How does a binder grip a surface that is part grease and part backbone? This site on a DUF3768 domain-containing protein from Aureimonas offers strands bearing methionine and valine, a tyrosine-rich loop and some acidic side chains. A partner has to cover the nonpolar parts without stranding the polar groups between them. Our starting point is a 66-residue minibinder. Every structure and effect on binding here comes from computation, not experiment.

Target sequence: MAETMIALIDHMRTTRAATGLSPSAALNLAFRRTLAGGQVMVSSGVADLPPRDRLAVLDAVRAFDAFHAGADPYGPQDFGAVEHDGVRYFWKIEAYDRSYALPSPDPANPAMTARVLMIMRDDEY

Starting binder: MRVIVIKDGDKFYVIDPATGRYLPIKLIEHDGRIYVHYFDPDTGEWQNVAIFDLELGRLFVLWQDN

This is the structural model for those sequences.
């Protein structure tokens, strides 16, 4: 039983090493894709869009693919750019403590971290 | 609860649109940003609702899709 558990832990560790993402980067990626476990905040350039366009910008952020965007697919997964209707938007993930004001004490620990996905038009950055 | 965030100059306001009432707020300034929280009387808890970035001069508000 203990030997089987050790082998499972080693397999999980090896799988994470093969993906190349740190635990915090993996949490950033998962949050961006699902929007689960955090908040989305937007600047006026996004907030003032018609509802259909706001959702399209959000969907583009969820679908962002660092491999096709020429970004670092093994980096921190916390910044990128997307395009909607000829307009470029930046997105950014910030990891706060649970009070939403200070840096997270451990971004690899979801219980200590409040993540915010921030989206803005490129000229608002 | 759904709320409206207003920035007028250096002042922030949070309004409950159902009642027109201004909600109590607190501001936390850290590392070039102002974090806006309001007191939700229904839950008795402070809620994060906006971030103002002082370097960008930009207000980010919680997505409330409606």
């Amino acid at each position: 039983m203990a030997e089987t558990m050790i082998a499972l832990i080693d397999h999980m560790r090896t799988t994470r090493a093969a993906t190349g993402l740190s635990p915090s980067a993996a949490l950033n990626l998962a949050f961006r894709r699902t929007l689960a476990g955090g908040q989305v905040m937007v600047s006026s350039g996004v907030a003032d869009l018609p509802p259909r366009d706001r959702l399209a910008v959000l969907d583009a952020v969820r679908a962002f693919d660092a491999f096709h965007a020429g970004a670092d697919p093994y980096g921190p997964q916390d910044f990128g750019a997307v395009e909607h209707d000829g307009v470029r938007y930046f997105w950014k993930i910030e990891a706060y403590d649970r009070s939403y004001a200070l840096p997270s004490p451990d971004p690899a620990n979801p219980a200590m971290t409040a993540r915010v996905l921030m989206i803005m038009r490129d000229d608002e950055y | 609860m759904r709320v409206i965030v207003i920035k007028d100059g250096d002042k922030f306001y949070v309004i409950d649109p159902a009642t027109g009432r201004y909600l109590p707020i607190k501001l936390i300034e850290h590392d070039g940003r102002i974090y806006v929280h309001y007191f939700d009387p229904d839950t008795g808890e402070w809620q994060n609702v906006a971030i103002f970035d002082l370097e960008l001069g930009r207000l980010f508000v919680l997505w409330q899709d409606n």

Edits always refer to the binder, and each candidate is made from and compared with the baseline, the best design so far.

## Candidate 1: H30P+Y35E

On neighbouring binder strands, H30 rests against target L102 and P103, and Y35 against target Y96 and A101. Judge the H30P+Y35E variant: does predicted binding drop?

Result: Yes, it drops. P30 touches target A101 instead, E35 shifts to target Y100, and binder R33 loses its salt bridge to target E94. Removing both rings probably leaves this patch poorly covered.

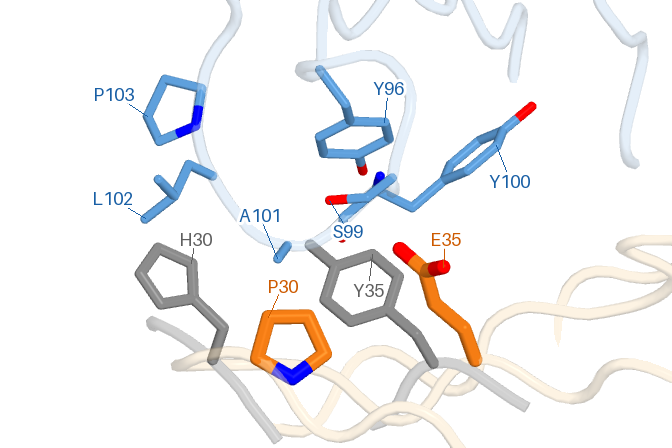
H30P+Y35E beside target Y96 and Y100 to P103, with old side chains gray, new ones orange and target residues blue. Dashes in these pictures mark polar contacts in a single prediction; some don't hold up in repeat predictions, and the text doesn't count them.

## Candidate 2: L56Y+F60I

Binder loop residue L56 touches target Y125, while strand residue F60 lies against target V42, S43, M118 and M120. Is predicted binding better after L56Y+F60I, or not?

Result: Not. It's far worse, and the pose shifts. Y56 finds no steady partner, and I60 reaches only target M41 and V42. Isoleucine may be too small to replace the ring, though either edit could be responsible.

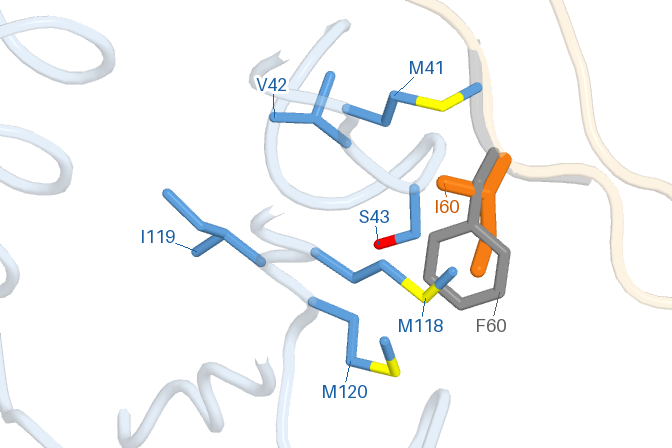
F60I near target M41, V42, S43, M118 and M120.

## Candidate 3: N48L+L62R

Binder strand residue N48 hydrogen-bonds to target Q39 and touches Y100. On another strand, L62 also meets target Q39. Weaker or stronger in the model: the binder with N48L+L62R?

Result: Stronger, and this becomes the baseline. L48 contacts target M41 and Y100 and bonds to Q39 through backbone, while R62 leans on M41. Leucine and arginine's long stem plausibly both suit the greasy methionine, so they share the credit.

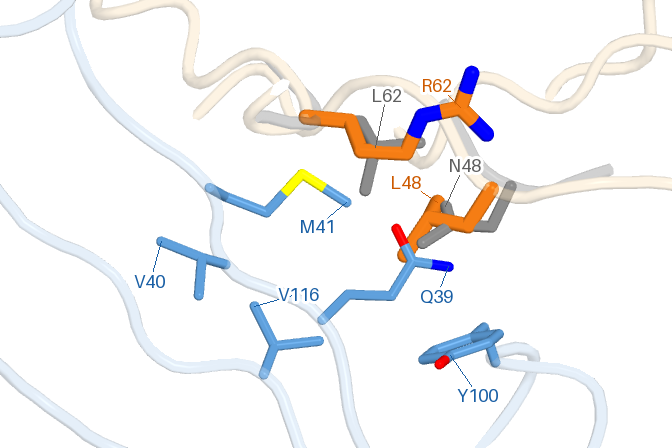
N48L+L62R around target Q39, M41 and Y100.

## Candidate 4: Y35E+L56K

Binder Y35 now both touches and hydrogen-bonds to target Y96, and L56 still meets target Y125. Is the Y35E+L56K variant predicted to be a stronger binder?

Result: No, a much weaker one. K56 keeps target Y125 and bonds to its backbone, but E35 leaves Y96 for Y100. Glutamate at 35 has now featured in both pairs that remove this ring, suggesting that the tyrosine matters.

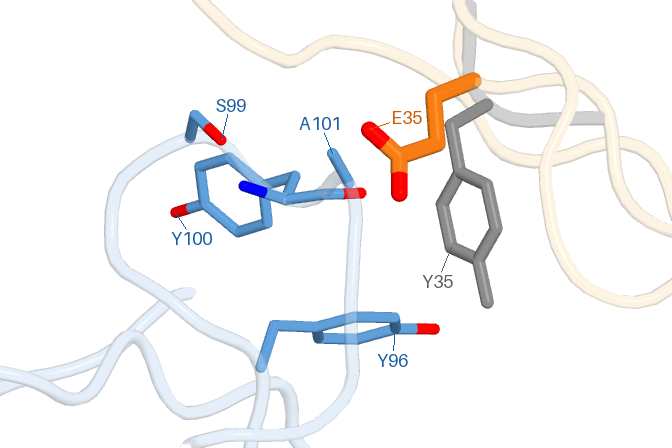
Y35E beside target Y96, Y100 and A101.

## Candidate 5: H30W

In the baseline, binder H30 touches only target P103. Judge the H30W variant: does computed binding drop?

Result: No, it climbs, and W30 is carried forward. It spreads across target Y96, A101, L102 and P103 and hydrogen-bonds to the A101 backbone. The broad indole, which also carries a hydrogen-bond donor, appears to suit both the loop's nonpolar face and its backbone.

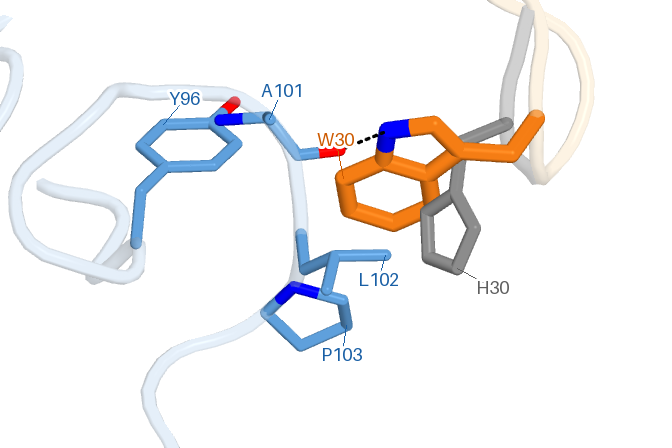
H30W with target Y96, A101, L102 and P103.

## Candidate 6: L59W+V61W

On the binder's last strand, L59 only grazes target V42 to S44, and V61 pairs backbone to backbone with target V42. Is modelled binding better after L59W+V61W, or not?

Result: Not. It's worse. The backbone bond survives and W59 still only grazes the target. The extra bulk buys no new contact at either position, but the contacts don't explain the loss.

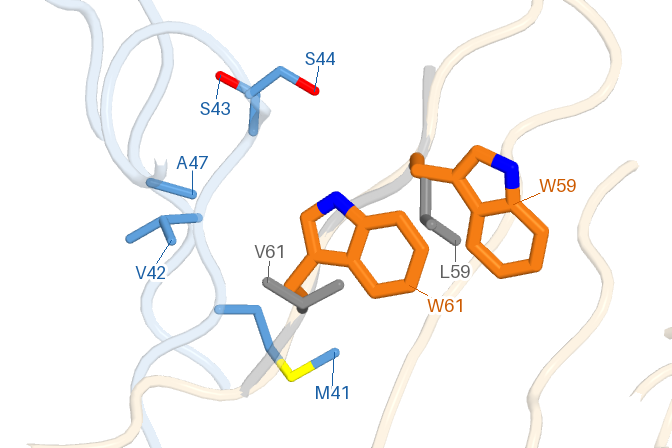
L59W+V61W near target V42, S43 and S44.

## Candidate 7: Y35W+R62M

Binder Y35 holds target Y96, and R62 lies along target Q39 and M41. Weaker or stronger by prediction: the binder with Y35W+R62M?

Result: Much weaker. W35 touches target Y96 and Y100 without tyrosine's hydrogen bond, binder W30 trades its bond to target A101 for one to Y100, and M62 hardly reaches the target. Disruption at either site could account for the fall.

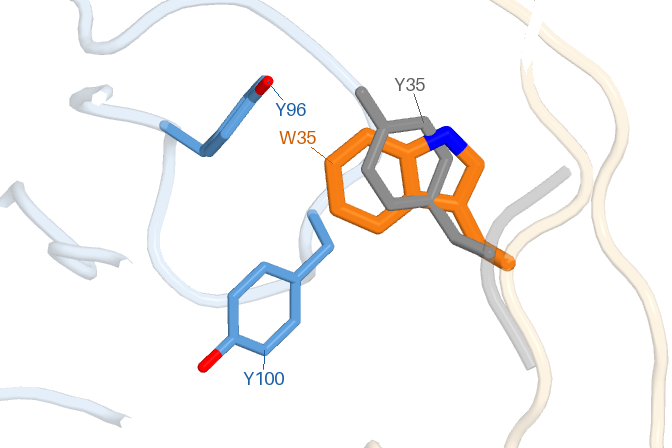
Y35W beside target Y96 and Y100.

## Candidate 8: A50E

Binder A50, on a strand, just brushes target M41. Is the A50E variant expected to be a stronger binder?

Result: No, far weaker. The model cannot place this binder reliably, so its contacts are unknown. A charged group may be hard to accommodate beside the methionine.

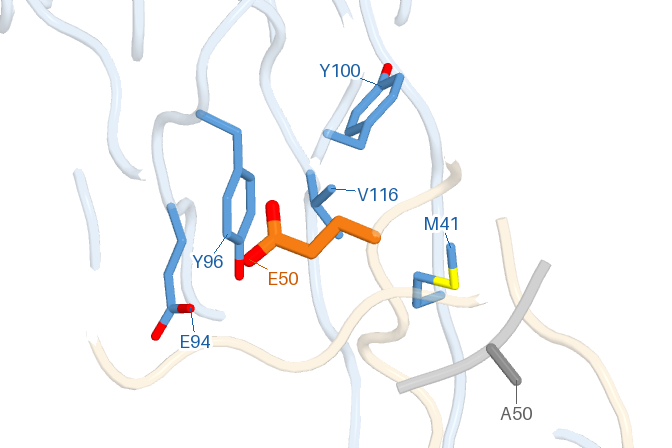
A50E, with the variant laid onto the earlier design's pose, near target M41, E94 and Y96.

## Candidate 9: A50W

The same alanine beside target M41 now becomes large and uncharged. Judge the A50W variant: does predicted binding drop?

Result: Yes, it drops sharply. W50 makes no more of target M41 than alanine does, and binder H37 loses its bond to the target Y100 backbone. Taken with A50E, this suggests there is room only for something small.

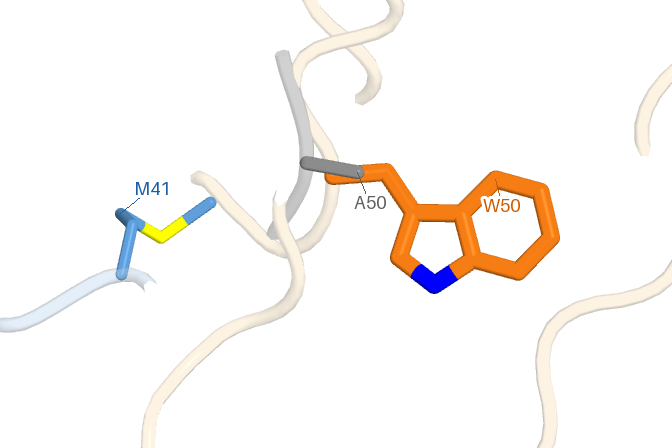
A50W next to target M41.

## Candidate 10: L48D

Binder L48 sits against target M41 and Y100, with a backbone bond to Q39. Is computed binding better after L48D, or not?

Result: Not. It's much worse. D48 keeps both neighbours but loses the bond, and binder R62 comes away from target M41. Burying a carboxylate against nonpolar groups probably costs water contacts that nothing replaces.

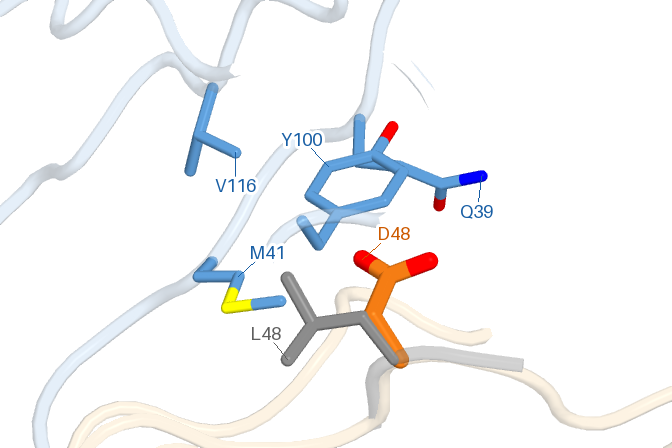
L48D among target Q39, M41 and Y100.

## Candidate 11: L48Y+R58K

Binder L48 is edited again, along with strand residue R58, which grips target E124 by a salt bridge and a bond to its backbone. Weaker or stronger in the model: the binder with L48Y+R58K?

Result: Far weaker. Y48 still meets target M41 and Y100 but loses the Q39 bond. K58 touches target E124 with neither polar link. Tyrosine may be too bulky, or lysine a poor substitute for arginine's forked, multi-donor tip.

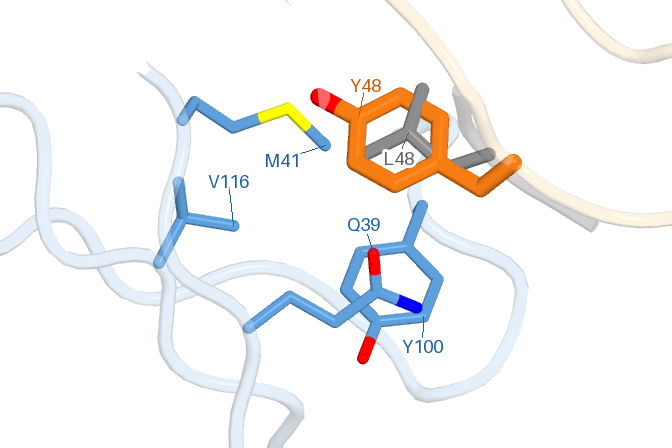
L48Y among target Q39, M41 and Y100.

## Candidate 12: R62Y

Binder R62 runs alongside target Q39 and M41. Is the R62Y variant a stronger binder by prediction?

Result: No, a much weaker one. Y62 only skims the target strand, and binder L48 loses its bond to target Q39. A rigid ring apparently cannot settle where arginine does.

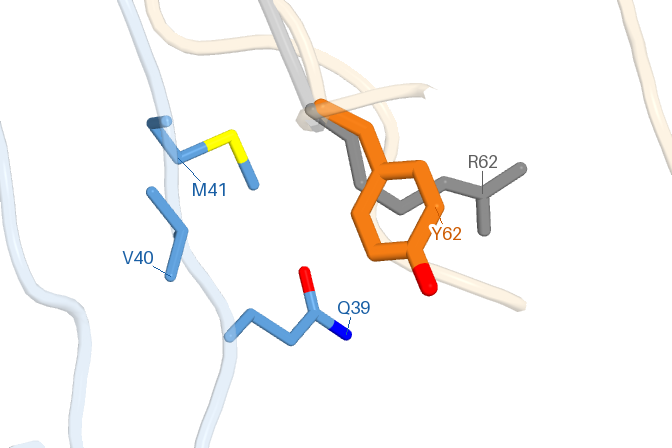
R62Y near target Q39, V40 and M41.

## Candidate 13: P17E+N66I

Neither binder P17, in a loop, nor N66, at the chain's end, has a steady target partner. Judge the P17E+N66I variant: does modelled binding drop?

Result: No, it climbs, and both edits join the baseline. I66 settles against target A47 and R54, while E17 stays out of contact. Binder I51 also gains target M41 and M118. Added nonpolar contact from I66 is the likelier cause, though neither edit is tested alone.

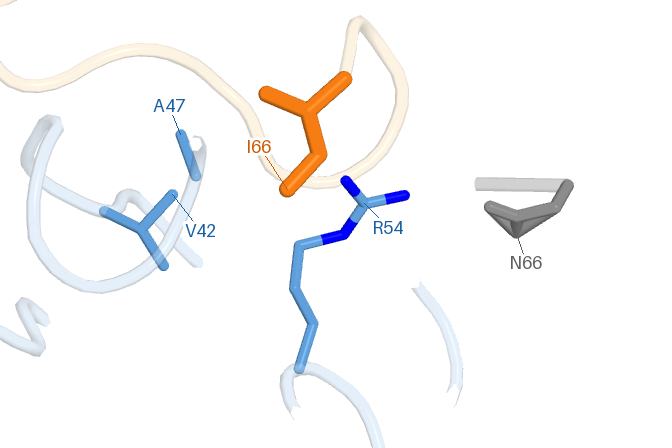
N66I, with the old binder laid onto the new pose, near target V42, A47 and R54.

## Candidate 14: V61T

Binder V61 holds target V42 through backbone. Is predicted binding better after V61T, or not?

Result: Not better; about unchanged, so V61 stays. T61 keeps the backbone bond, and its valine-like branched shape probably suits the strand equally well.

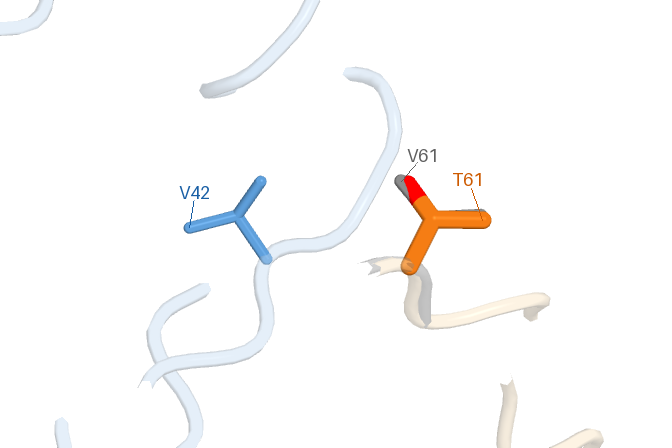
V61T opposite target V42.

## Candidate 15: R33N

Binder strand residue R33 forms a salt bridge with target E94 and touches M118. Weaker or stronger, as computed: the binder with R33N?

Result: Neither, and R33 stays. N33 has no steady partner, so those contacts seem to add little. An exposed salt bridge often gains little over leaving both charges in water.

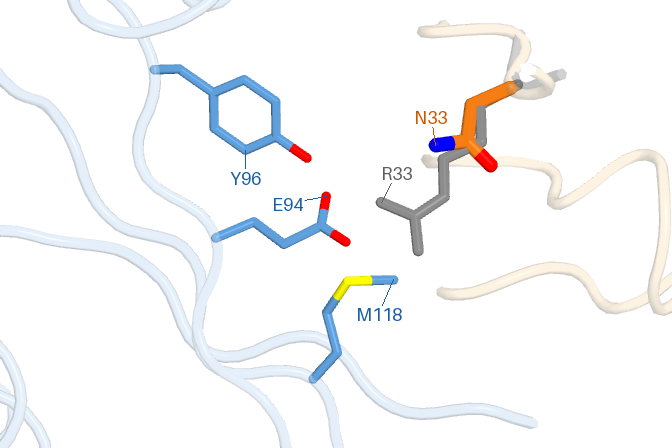
R33N near target E94, Y96 and M118.

## Candidate 16: L56E+V61F

Binder L56 touches target Y125, and V61 pairs with target V42. Is the L56E+V61F variant expected to be a stronger binder?

Result: No, it's weaker. F61 keeps the backbone bond, but E56 loses target Y125, and binder R58 loses its salt bridge to target E124. An acid may be unwelcome near the target's acidic end, though the ring at 61 could also contribute.

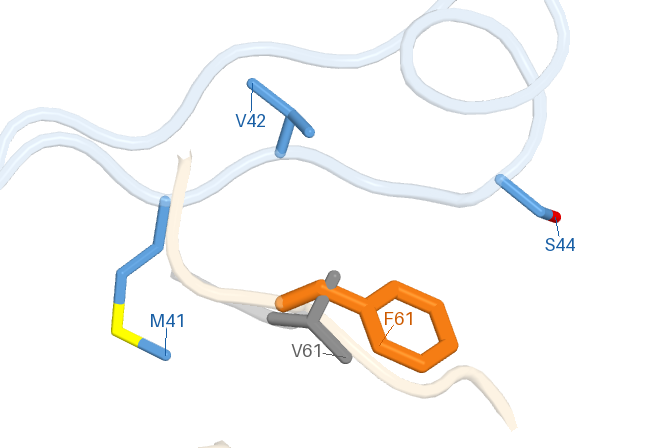
V61F near target M41, V42 and S44.

## Candidate 17: R62Q+I66Y

Binder R62 now touches target M41, and I66 touches target A47 and R54. Judge the R62Q+I66Y variant: does predicted binding drop?

Result: No, it holds about steady, and the baseline stands. Q62 hydrogen-bonds to target Q39, while Y66 moves to target L35, V40 and L58. The new contacts may simply offset those lost.

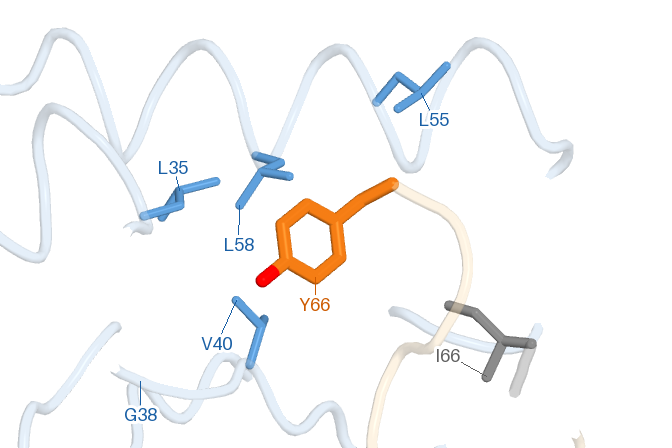
I66Y, with the old binder laid onto the new pose, near target L35, V40 and L58.

## Candidate 18: L59I

Binder L59 has only glancing contact with target V42 to S44. Is modelled binding better after L59I, or not?

Result: Not better; about the same, so L59 stays. I59 is just as peripheral, which probably explains the tolerance, although binder R58 loses its bond to the target E124 backbone.

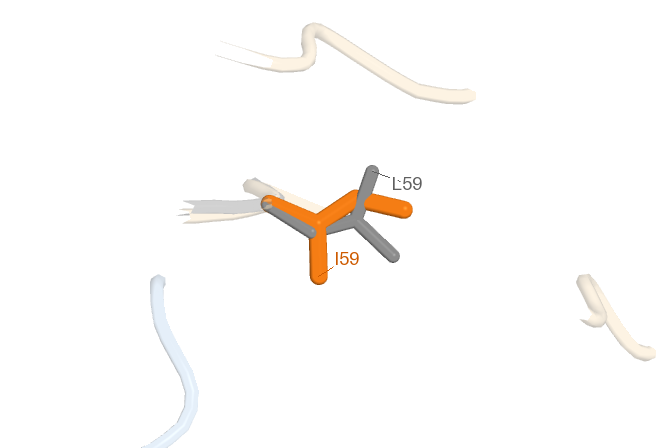
L59I, with no target residue close enough to be drawn.

## What does this target want?

The best design is candidate 13, carrying P17E+H30W+N48L+L62R+N66I. It is predicted to bind far better than the start, with a confidently modelled interface.

Final binder: MRVIVIKDGDKFYVIDEATGRYLPIKLIEWDGRIYVHYFDPDTGEWQLVAIFDLELGRLFVRWQDI

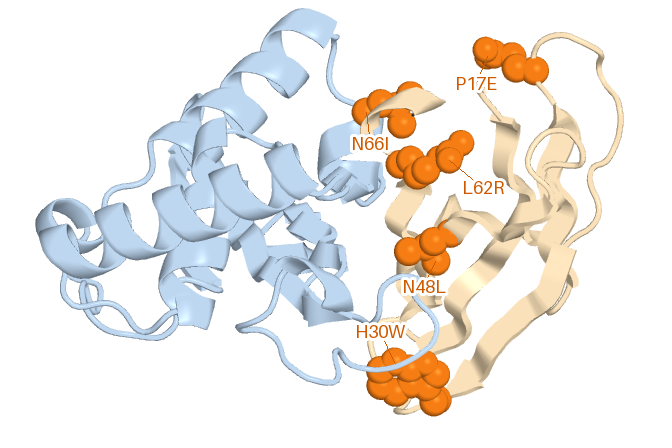
The whole final complex, target pale blue and binder pale orange, with side chains that differ from the start as orange spheres.

The predictions favor strand pairing surrounded by well-fitted nonpolar contacts. Binder V61 and W63 bond backbone to backbone with target V42 and V40. W63, never edited, also reaches target R54, L55 and L58, and F60 covers target M118 and M120. On the binder they favor tryptophan at 30 for the target's A101 to P103 loop, leucine at 48 beside target M41 and Y100, and a small residue at 50. Arginine at 62 with isoleucine at 66 works about as well in the model as glutamine with tyrosine.

On the weaker evidence of paired edits, keep binder Y35 for target Y96, L56 for target Y125, R58 for target E124, and F60. Binder position 33 tolerates asparagine, 59 isoleucine and 61 threonine. The predictions argue against acids at 48 or 50, tryptophan at 50, tyrosine at 62 and, less certainly, large rings at 48, 59 or 61.